Refining an antibody Fv against a DNA-binding protein

The target is a DNA-binding protein, or one domain of it: MDSVMQQFSDWLKGTIKETLNKLLEIERDDGYNELMNATETCKFLGVDYSTFQKYRYSDDFPKELPAKRWSKRAIKKWLENQI

The starting Fv, with its heavy (H:) and light (L:) chains each numbered sequentially, is: VH: QVQLVQSGAEVKKPGSSVKVSCKASGYTFTRYPIHWVRQAPGQGLEWIGYILPAYDYTEYNQKFKDKATITADESTNTAYMELSSLRSEDTAVYYCAREGPGLAYWGQGTLVTVSS VL: DIQMTQSPSTLSASVGDRVTITCSASSSVQIVHWYQQKPGKAPKLLIYTTDDLQSGVPARFSGSGSGTEFTLTISSLQPDDFATYYCHQDFSIPETFGQGTKVEVK

Modelled complex:
Amino acid sequence: MDSVMQQFSDWLKGTIKETLNKLLEIERDDGYNELMNATETCKFLGVDYSTFQKYRYSDDFPKELPAKRWSKRAIKKWLENQI
Amino acid sequence: QVQLVQSGAEVKKPGSSVKVSCKASGYTFTRYPIHWVRQAPGQGLEWIGYILPAYDYTEYNQKFKDKATITADESTNTAYMELSSLRSEDTAVYYCAREGPGLAYWGQGTLVTVSS
Amino acid sequence: DIQMTQSPSTLSASVGDRVTITCSASSSVQIVHWYQQKPGKAPKLLIYTTDDLQSGVPARFSGSGSGTEFTLTISSLQPDDFATYYCHQDFSIPETFGQGTKVEVK
């Protein structure tokens, strides 16, 4: 039973990783990237790297995804909650 | 309170392996990366890698890619680092640490001694 | 890899002295973190993101710098401050530490 649950969990984690890698290969020059790296997130938020590093560790900031990425949709929602 | 408690000291023979544990408490284990850092006797700090537990996602210092394997178990809130093919130069104190910002929280360290 | 070089490697000082430790990066790192370590103990975060004091750290500690040059300052050295200090960059993989600066009694 634990073996079956572990196999499913491993498959799901692997599937998420593959999906995120494919999204990272999507062209970003039109500003329509759902997954943003630290530099892109700083630019999107209009903050420097130091300020971003302070934001990202607050409990309400969107969770870090593999390869140090943040969801644009989650960032937009977080911004709405700050107003 | 955030706490990281590591397994006890190990004495190992060359060619063997060791698995160091780092049990986390006081925060949401899956939310923050756990890093591993080593310190050889009389030496400075050397970064090994990290794991993001929610995704079993790891990054390694290339120097340690074939030496260290970092894993995590969400059910026990525990991160692990396994060192393989131990040699005398692997003798060091090994620390786990949680990000946030910087390496804000540290385990007490685990001395791994490799001697024949 | 970004090399972090601290200066000096060893510093002899007396209680009450102003102590300055520098950290130079081989390329731009944006920010650094500073740690204090005493023999037999884990490192302790003092300053994060260049100039922010970690909770519980005395106000005599301060940090400054940008780009490739960073400084840790202890405005008036206390007996508890004799230790080894490390700078750390987490901007680029692999993350790297300076070689350390030992502050010892004069």
């Amino acid at each position: 039973m634990d073996s079956v649950m572990q196999q499913f969990s491993d498959w799901l984690k692997g599937t998420i990783k593959e999906t995120l890698n494919k999204l990272l290969e999507i062209e970003r020059d039109d500003g329509y990237n759902e997954l943003m790296n630290a530099t892109e997130t700083c630019k999107f938020l209009g903050v420097d790297y130091s300020t971003f590093q302070k934001y990202r560790y607050s409990d309400d900031f969107p969770k870090e995804l593999p390869a140090k990425r943040w969801s644009k949709r989650a960032i937009k929602k977080w911004l709405e909650n700050q107003i | 309170q955030v706490q990281l408690v590591q397994s006890g000291a190990e004495v190992k023979k060359p060619g063997s392996s060791v698995k160091v544990s780092c049990k986390a408490s006081g925060y949401t284990f899956t939310r923050y990366p756990i890093h591993w850092v080593r310190q050889a006797p009389g030496q400075g700090l050397e970064w090994i890698g990290y794991i993001l537990p929610a995704y079993d996602y790891t990054e390694y210092n290339q120097k340690f890619k074939d030496k260290a394997t970092i894993t995590a178990d969400e059910s026990t809130n525990t991160a692990y680092m396994e060192l393989s093919s131990l040699r005398s130069e692997d003798t060091a104190v090994y620390y786990c640490a949680r990000e946030g910002p910087g390496l804000a929280y540290w385990g007490q360290g685990t001395l791994v001694t490799v001697s024949s | 890899d970004i090399q972090m070089t601290q200066s000096p490697s060893t510093l002899s000082a007396s209680v009450g002295d102003r102590v300055t430790i520098t950290c130079s990066a081989s390329s731009s790192v944006q920010i650094v973190h500073w740690y204090q370590q005493k023999p037999g103990k884990a490192p302790k975060l003092l300053i994060y993101t260049t100039d922010d004091l970690q909770s519980g750290v005395p106000a005599r500690f301060s940090g400054s710098g940008s780009g490739t040059e960073f400084t840790l300052t202890i405005s008036s050295l206390q007996p508890d401050d004799f230790a080894t200090y490390y700078c750390h960059q987490d901007f680029s993989i692999p993350e790297t530490f300076g070689q350390g600066t030992k502050v010892e009694v004069k």

All structures and binding effects described here are computed predictions, not measurements.

What happens on changing H:leucine 52 to valine, in CDR-H2, where the leucine rests against target Glu64, Leu65 and Pro66?

Result: A large predicted loss, and the starting design remains the running best. The candidate cannot be placed reliably on the target. Valine is shorter and branches closer to the backbone, so it may fit poorly beside this target loop.

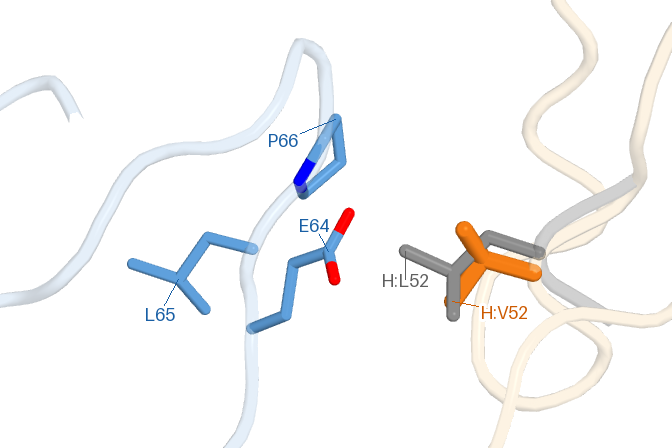
H:leucine 52 to valine, with the old side chain in gray, the new one in orange, and target Glu64, Leu65 and Pro66 in blue. Each close-up shows one of several predicted models, with close polar atoms joined by dashes; only those that persist from model to model count as bonds in the text.

In CDR-H3, H:Gly100 only grazes target Tyr57. How does H:glycine 100 to glutamate fare?

Result: It is expected to reduce affinity sharply and is dropped. No dependable complex emerges. There may be too little room for a side chain, or the loop may need glycine's flexibility.

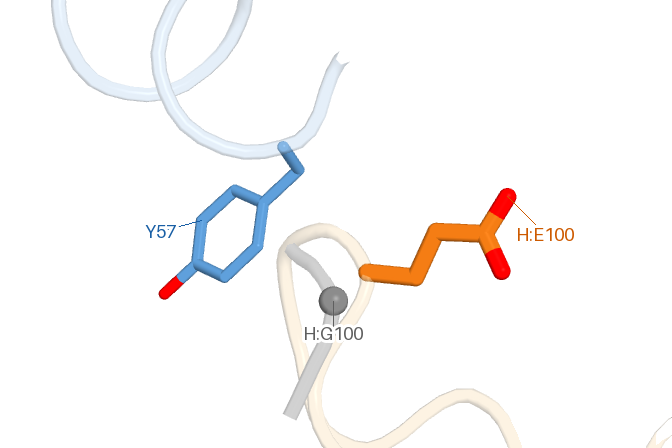
H:glycine 100 to glutamate, overlaid on the earlier design's pose beside target Tyr57.

H:Tyr57 of CDR-H2 lies against target Pro66 and Ala67. What does H:tyrosine 57 to leucine do?

Result: The candidate is predicted to bind far worse and is set aside. Its position on the target is uncertain. Aromatic rings stack well on proline, and leucine probably cannot supply that flat surface.

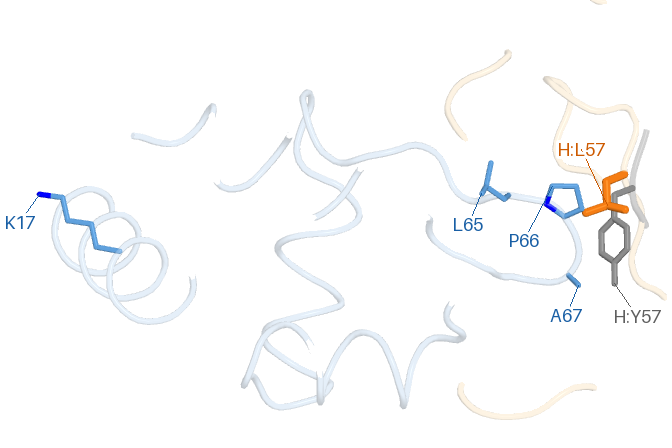
H:tyrosine 57 to leucine, with target Lys17, Leu65, Pro66 and Ala67.

What about H:proline 101 to leucine together with L:isoleucine 93 to aspartate? The CDR-H3 proline contacts target Tyr57, while the CDR-L3 isoleucine has no consistent target partner.

Result: A predicted gain, making this candidate the running best. H:Leu101 reaches target Gln53 and Lys54 as well as Tyr57, and L:Asp93 forms a salt bridge with target Lys68. The H:Gly100 backbone gains a hydrogen bond to target Tyr57, while H:Tyr32 loses its bond to target Asp59 and H:Glu99 its bridge to target Lys68. Broader packing and the new charge pair could both help, but their effects cannot be separated.

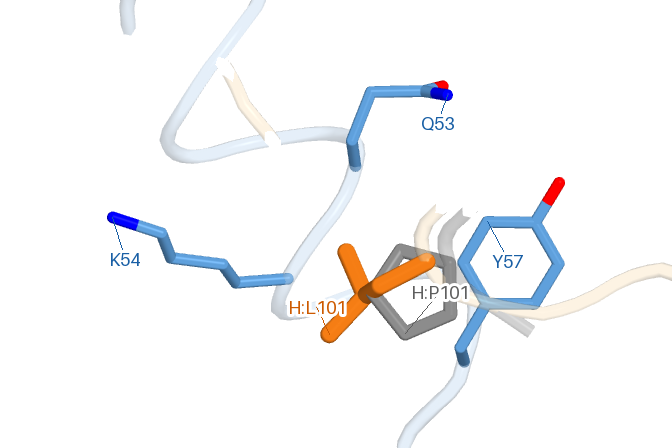
H:proline 101 to leucine, with target Gln53, Lys54 and Tyr57.

H:Arg31 in CDR-H1 hydrogen-bonds to the backbone of target Ser58, Asp59 and Phe61, and L:Phe91 in CDR-L3 leans on target Tyr49. What follows from H:arginine 31 to lysine plus L:phenylalanine 91 to tyrosine?

Result: Predicted affinity is about unchanged, and neither substitution is kept. L:Tyr91 preserves the ring contact, but H:Lys31 makes no lasting contact. The contacts do not explain why losing the arginine's bonds costs so little.

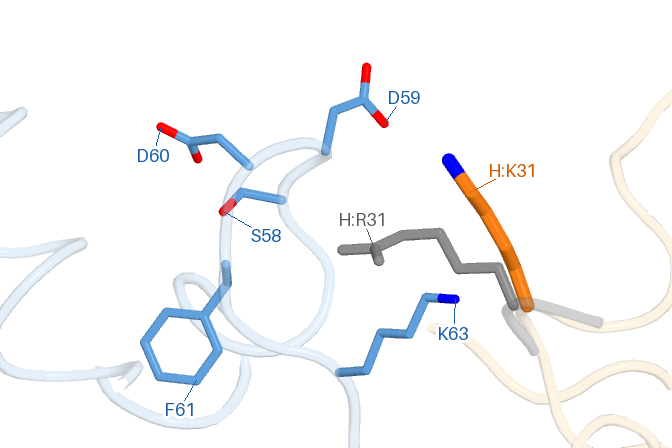
H:arginine 31 to lysine, with target Ser58, Asp59, Asp60, Phe61 and Lys63.

With the H:Gly100 backbone now bonded to target Tyr57, what is the effect of H:glycine 100 to tyrosine?

Result: A large predicted loss, so glycine stays. The model finds no convincing arrangement of the complex. Since a neutral ring fares like glutamate, crowding or backbone strain seems a likelier cause than charge.

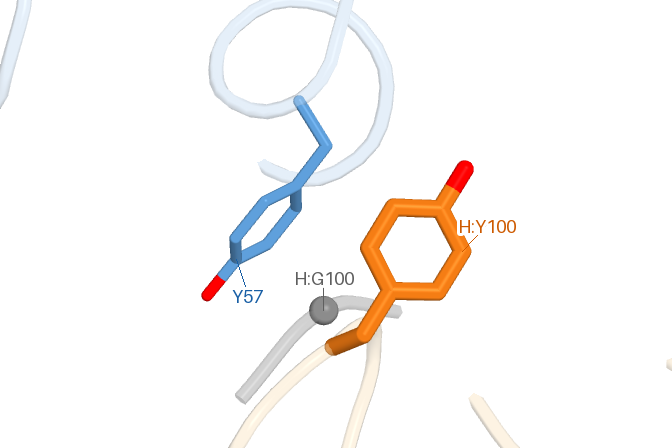
H:glycine 100 to tyrosine, beside target Tyr57.

H:Tyr32 in CDR-H1 sits against target Tyr57. How does the design respond to H:tyrosine 32 to arginine?

Result: This substitution is expected to enhance affinity and joins the running best. H:Arg32 still lies along target Tyr57 and also hydrogen-bonds to its backbone. A long side chain with a donor tip can do both jobs, which may explain the gain. Some contacts lapse meanwhile: H:Arg31 with target Ser58, the packing of H:Leu52 with target Pro66, and the H:Gly100 hydrogen bond.

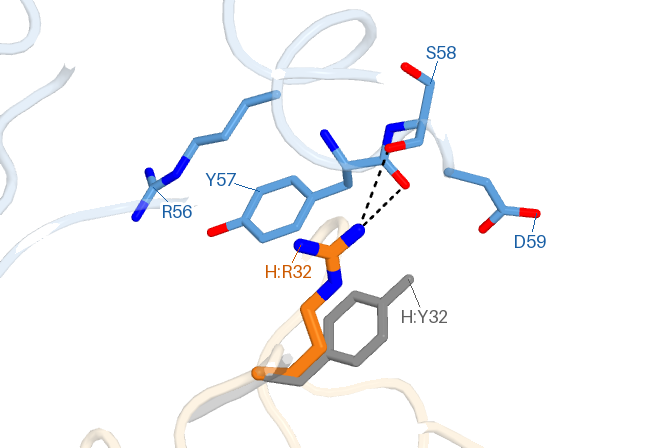
H:tyrosine 32 to arginine, with target Arg56, Tyr57, Ser58 and Asp59.

What does L:phenylalanine 91 to tyrosine do on its own, at the contact with target Tyr49?

Result: The candidate is predicted to bind about equally well, and phenylalanine is retained. Either ring meets target Tyr49, so the hydroxyl appears to add little.

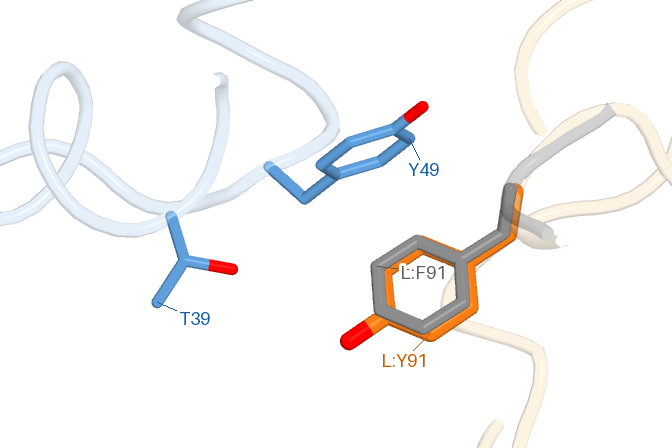
L:phenylalanine 91 to tyrosine, with target Thr39 and Tyr49.

H:Tyr57 still covers target Pro66 and Ala67. How does H:tyrosine 57 to leucine fare in the present running best?

Result: Again it is expected to reduce affinity greatly, and tyrosine stays. No trustworthy binding mode appears, suggesting that the substitutions elsewhere have not relieved the need for this ring.

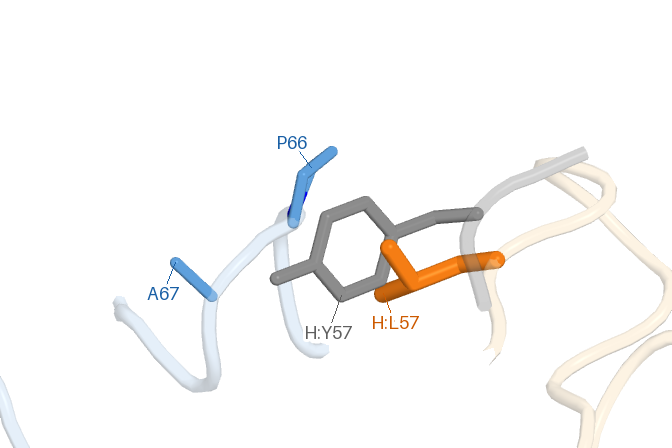
H:tyrosine 57 to leucine, with target Pro66 and Ala67.

L:Asp52 in CDR-L2 forms a salt bridge with target Lys54, while L:Asp90 in CDR-L3 brushes target Tyr49, Gln53 and Lys68. What comes of L:aspartate 52 to glutamate with L:aspartate 90 to asparagine?

Result: A predicted loss, and both are discarded. L:Glu52 keeps the bridge and adds packing with target Lys54, H:Leu52 settles against target Leu65, and L:Glu95 pairs with target Lys68. These added contacts do not account for the loss, and neither substitution can be singled out.

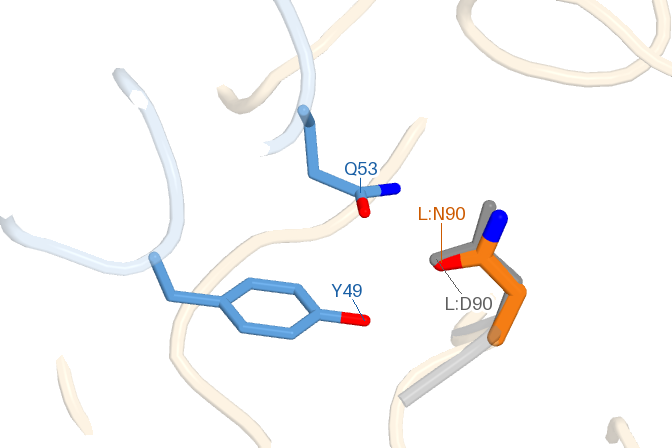
L:aspartate 90 to asparagine, with target Tyr49 and Gln53.

In CDR-H2, H:Tyr50 lies alongside target Lys68. What is the effect of H:tyrosine 50 to tryptophan?

Result: The candidate is predicted to bind much worse, leaving the running best unchanged. It has no reliable placement. Perhaps the larger ring system does not fit the space beside the lysine.

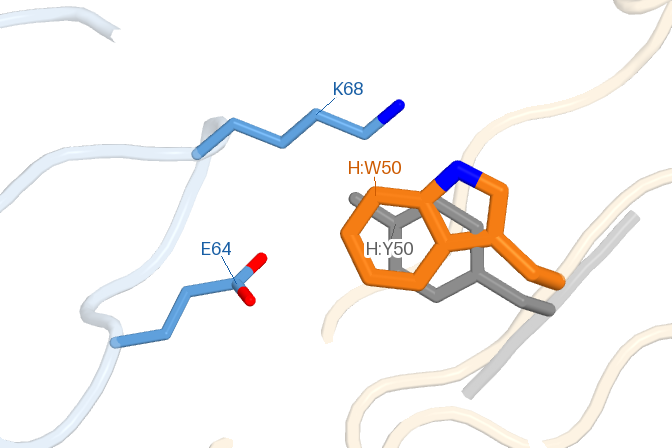
H:tyrosine 50 to tryptophan, with target Glu64 and Lys68.

What about L:isoleucine 31 to serine combined with L:aspartate 90 to isoleucine? L:Ile31 in CDR-L1 nestles against target Tyr49 and Ser50, and L:Asp90 makes only its glancing contacts.

Result: A large predicted loss, so neither carries forward. L:Ser31 scarcely reaches target Tyr49, and L:Ile90 stays peripheral. L:Phe91 also loses its packing with target Tyr49, and H:Arg31 its bond to target Asp59. Contacts gained with target Gln53, Leu65 and Lys68 do not compensate. Thinner hydrophobic cover on target Tyr49 is a plausible cause, although removing L:Asp90 may matter too.

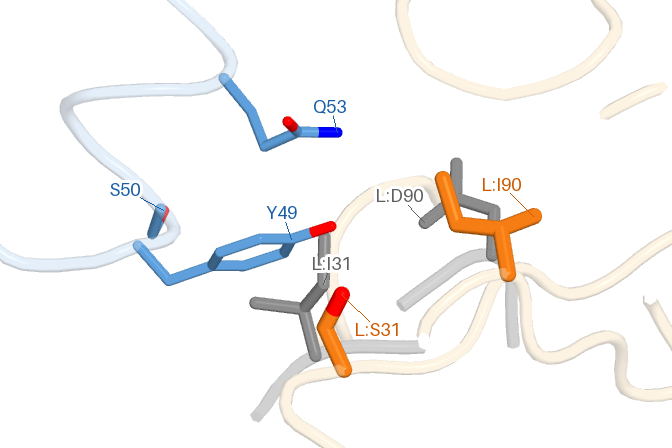
L:isoleucine 31 to serine and L:aspartate 90 to isoleucine, with target Tyr49, Ser50 and Gln53.

L:Glu95 in CDR-L3 makes only faint contact with target Lys68. What does L:glutamate 95 to tryptophan bring?

Result: The candidate is predicted to bind better and becomes the running best. L:Trp95 touches target Lys68 just as faintly, so the contacts offer no explanation. Tryptophan might support the neighboring antibody loops, but that is conjecture.

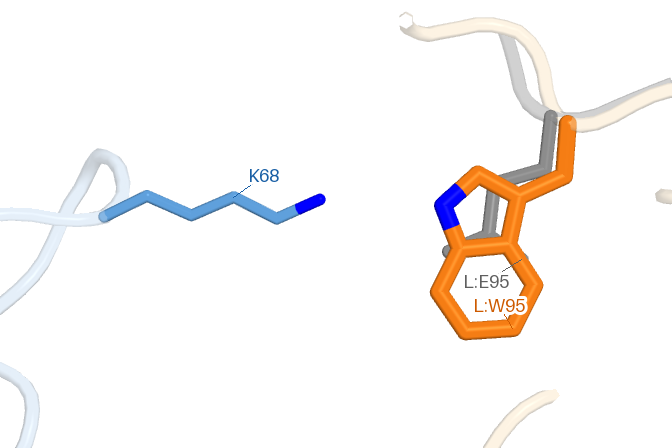
L:glutamate 95 to tryptophan, beside target Lys68.

At this stage H:Gly100 only skims target Tyr57. What happens with H:glycine 100 to valine?

Result: It is expected to reduce affinity greatly and is not adopted. H:Val100 adds no real contact. Target Lys68 trades its salt bridge with L:Asp93 for one with H:Glu99, and L:Asp90 gains hydrogen bonds to target Tyr49 and Gln53. This rearrangement suggests that a side chain here disturbs the loop's fit, in keeping with glutamate and tyrosine.

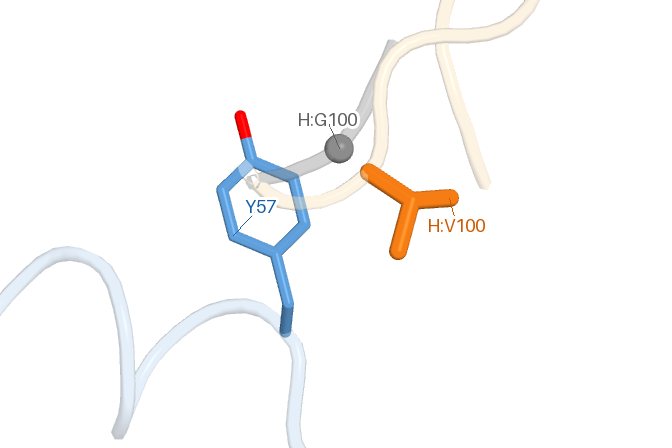
H:glycine 100 to valine beside target Tyr57, with the old binder overlaid on the new pose.

H:Leu52 now touches target Glu64, Leu65 and Pro66 only lightly. How does H:leucine 52 to isoleucine compare?

Result: A predicted loss, and leucine remains. Isoleucine makes the same light contacts, so they do not explain the difference. Like valine, it branches next to the backbone, a shape this site may tolerate poorly.

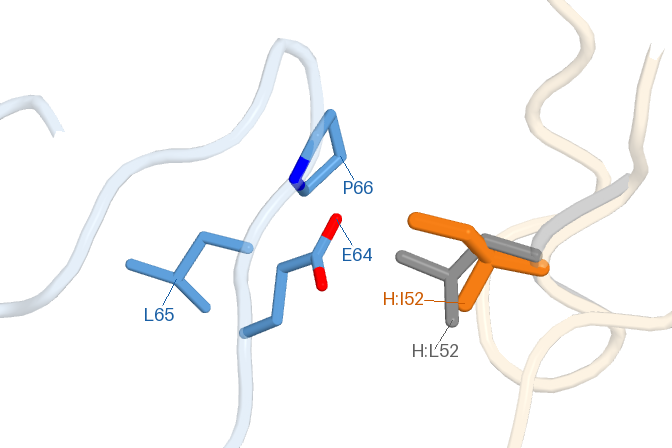
H:leucine 52 to isoleucine, with target Glu64, Leu65 and Pro66.

The best design overall is: VH: QVQLVQSGAEVKKPGSSVKVSCKASGYTFTRRPIHWVRQAPGQGLEWIGYILPAYDYTEYNQKFKDKATITADESTNTAYMELSSLRSEDTAVYYCAREGLGLAYWGQGTLVTVSS VL: DIQMTQSPSTLSASVGDRVTITCSASSSVQIVHWYQQKPGKAPKLLIYTTDDLQSGVPARFSGSGSGTEFTLTISSLQPDDFATYYCHQDFSDPWTFGQGTKVEVK

It carries H:tyrosine 32 to arginine, H:proline 101 to leucine, L:isoleucine 93 to aspartate and L:glutamate 95 to tryptophan. It is predicted to bind far better than the starting design, with moderate confidence in the modelled interface.

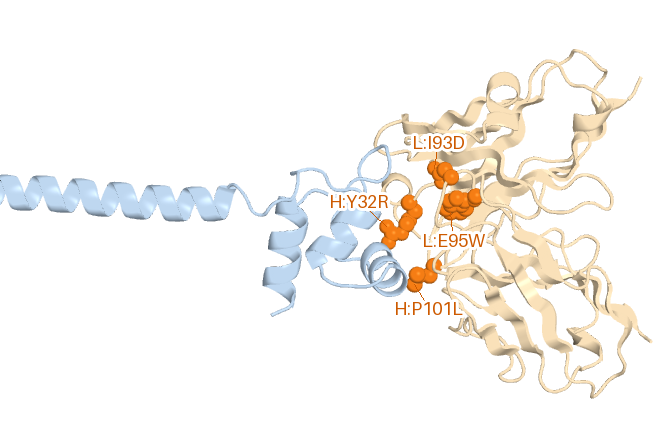
The final complex, with the target in pale blue, the binder in pale orange and the substituted side chains as orange spheres.

For this target, the predictions favor surrounding target Tyr57, with arginine at H:32 to bond to its backbone and glycine at H:100 alongside. H:Glu99, never varied, engages that tyrosine and target Arg56. Leucine at H:101 and aspartate at L:93 are favored as a pair, offering a hydrophobic side chain to target Gln53, Lys54 and Tyr57 and a negative charge to target Lys68. Tryptophan at L:95 is favored for reasons that remain unclear.

The predictions also favor keeping tyrosine at H:57 over target Pro66, tyrosine at H:50 beside target Lys68, and leucine at H:52. Target Tyr49 appears to want hydrophobic cover from L:Ile31 and either phenylalanine or tyrosine at L:91, while target Lys54 pairs with L:Asp52. The changes to avoid, on these predictions, are adding a side chain at H:100, branching near the backbone at H:52, enlarging the ring at H:50 and removing the ring at H:57. Replacing L:Asp90 also looks risky, though it is never tested alone.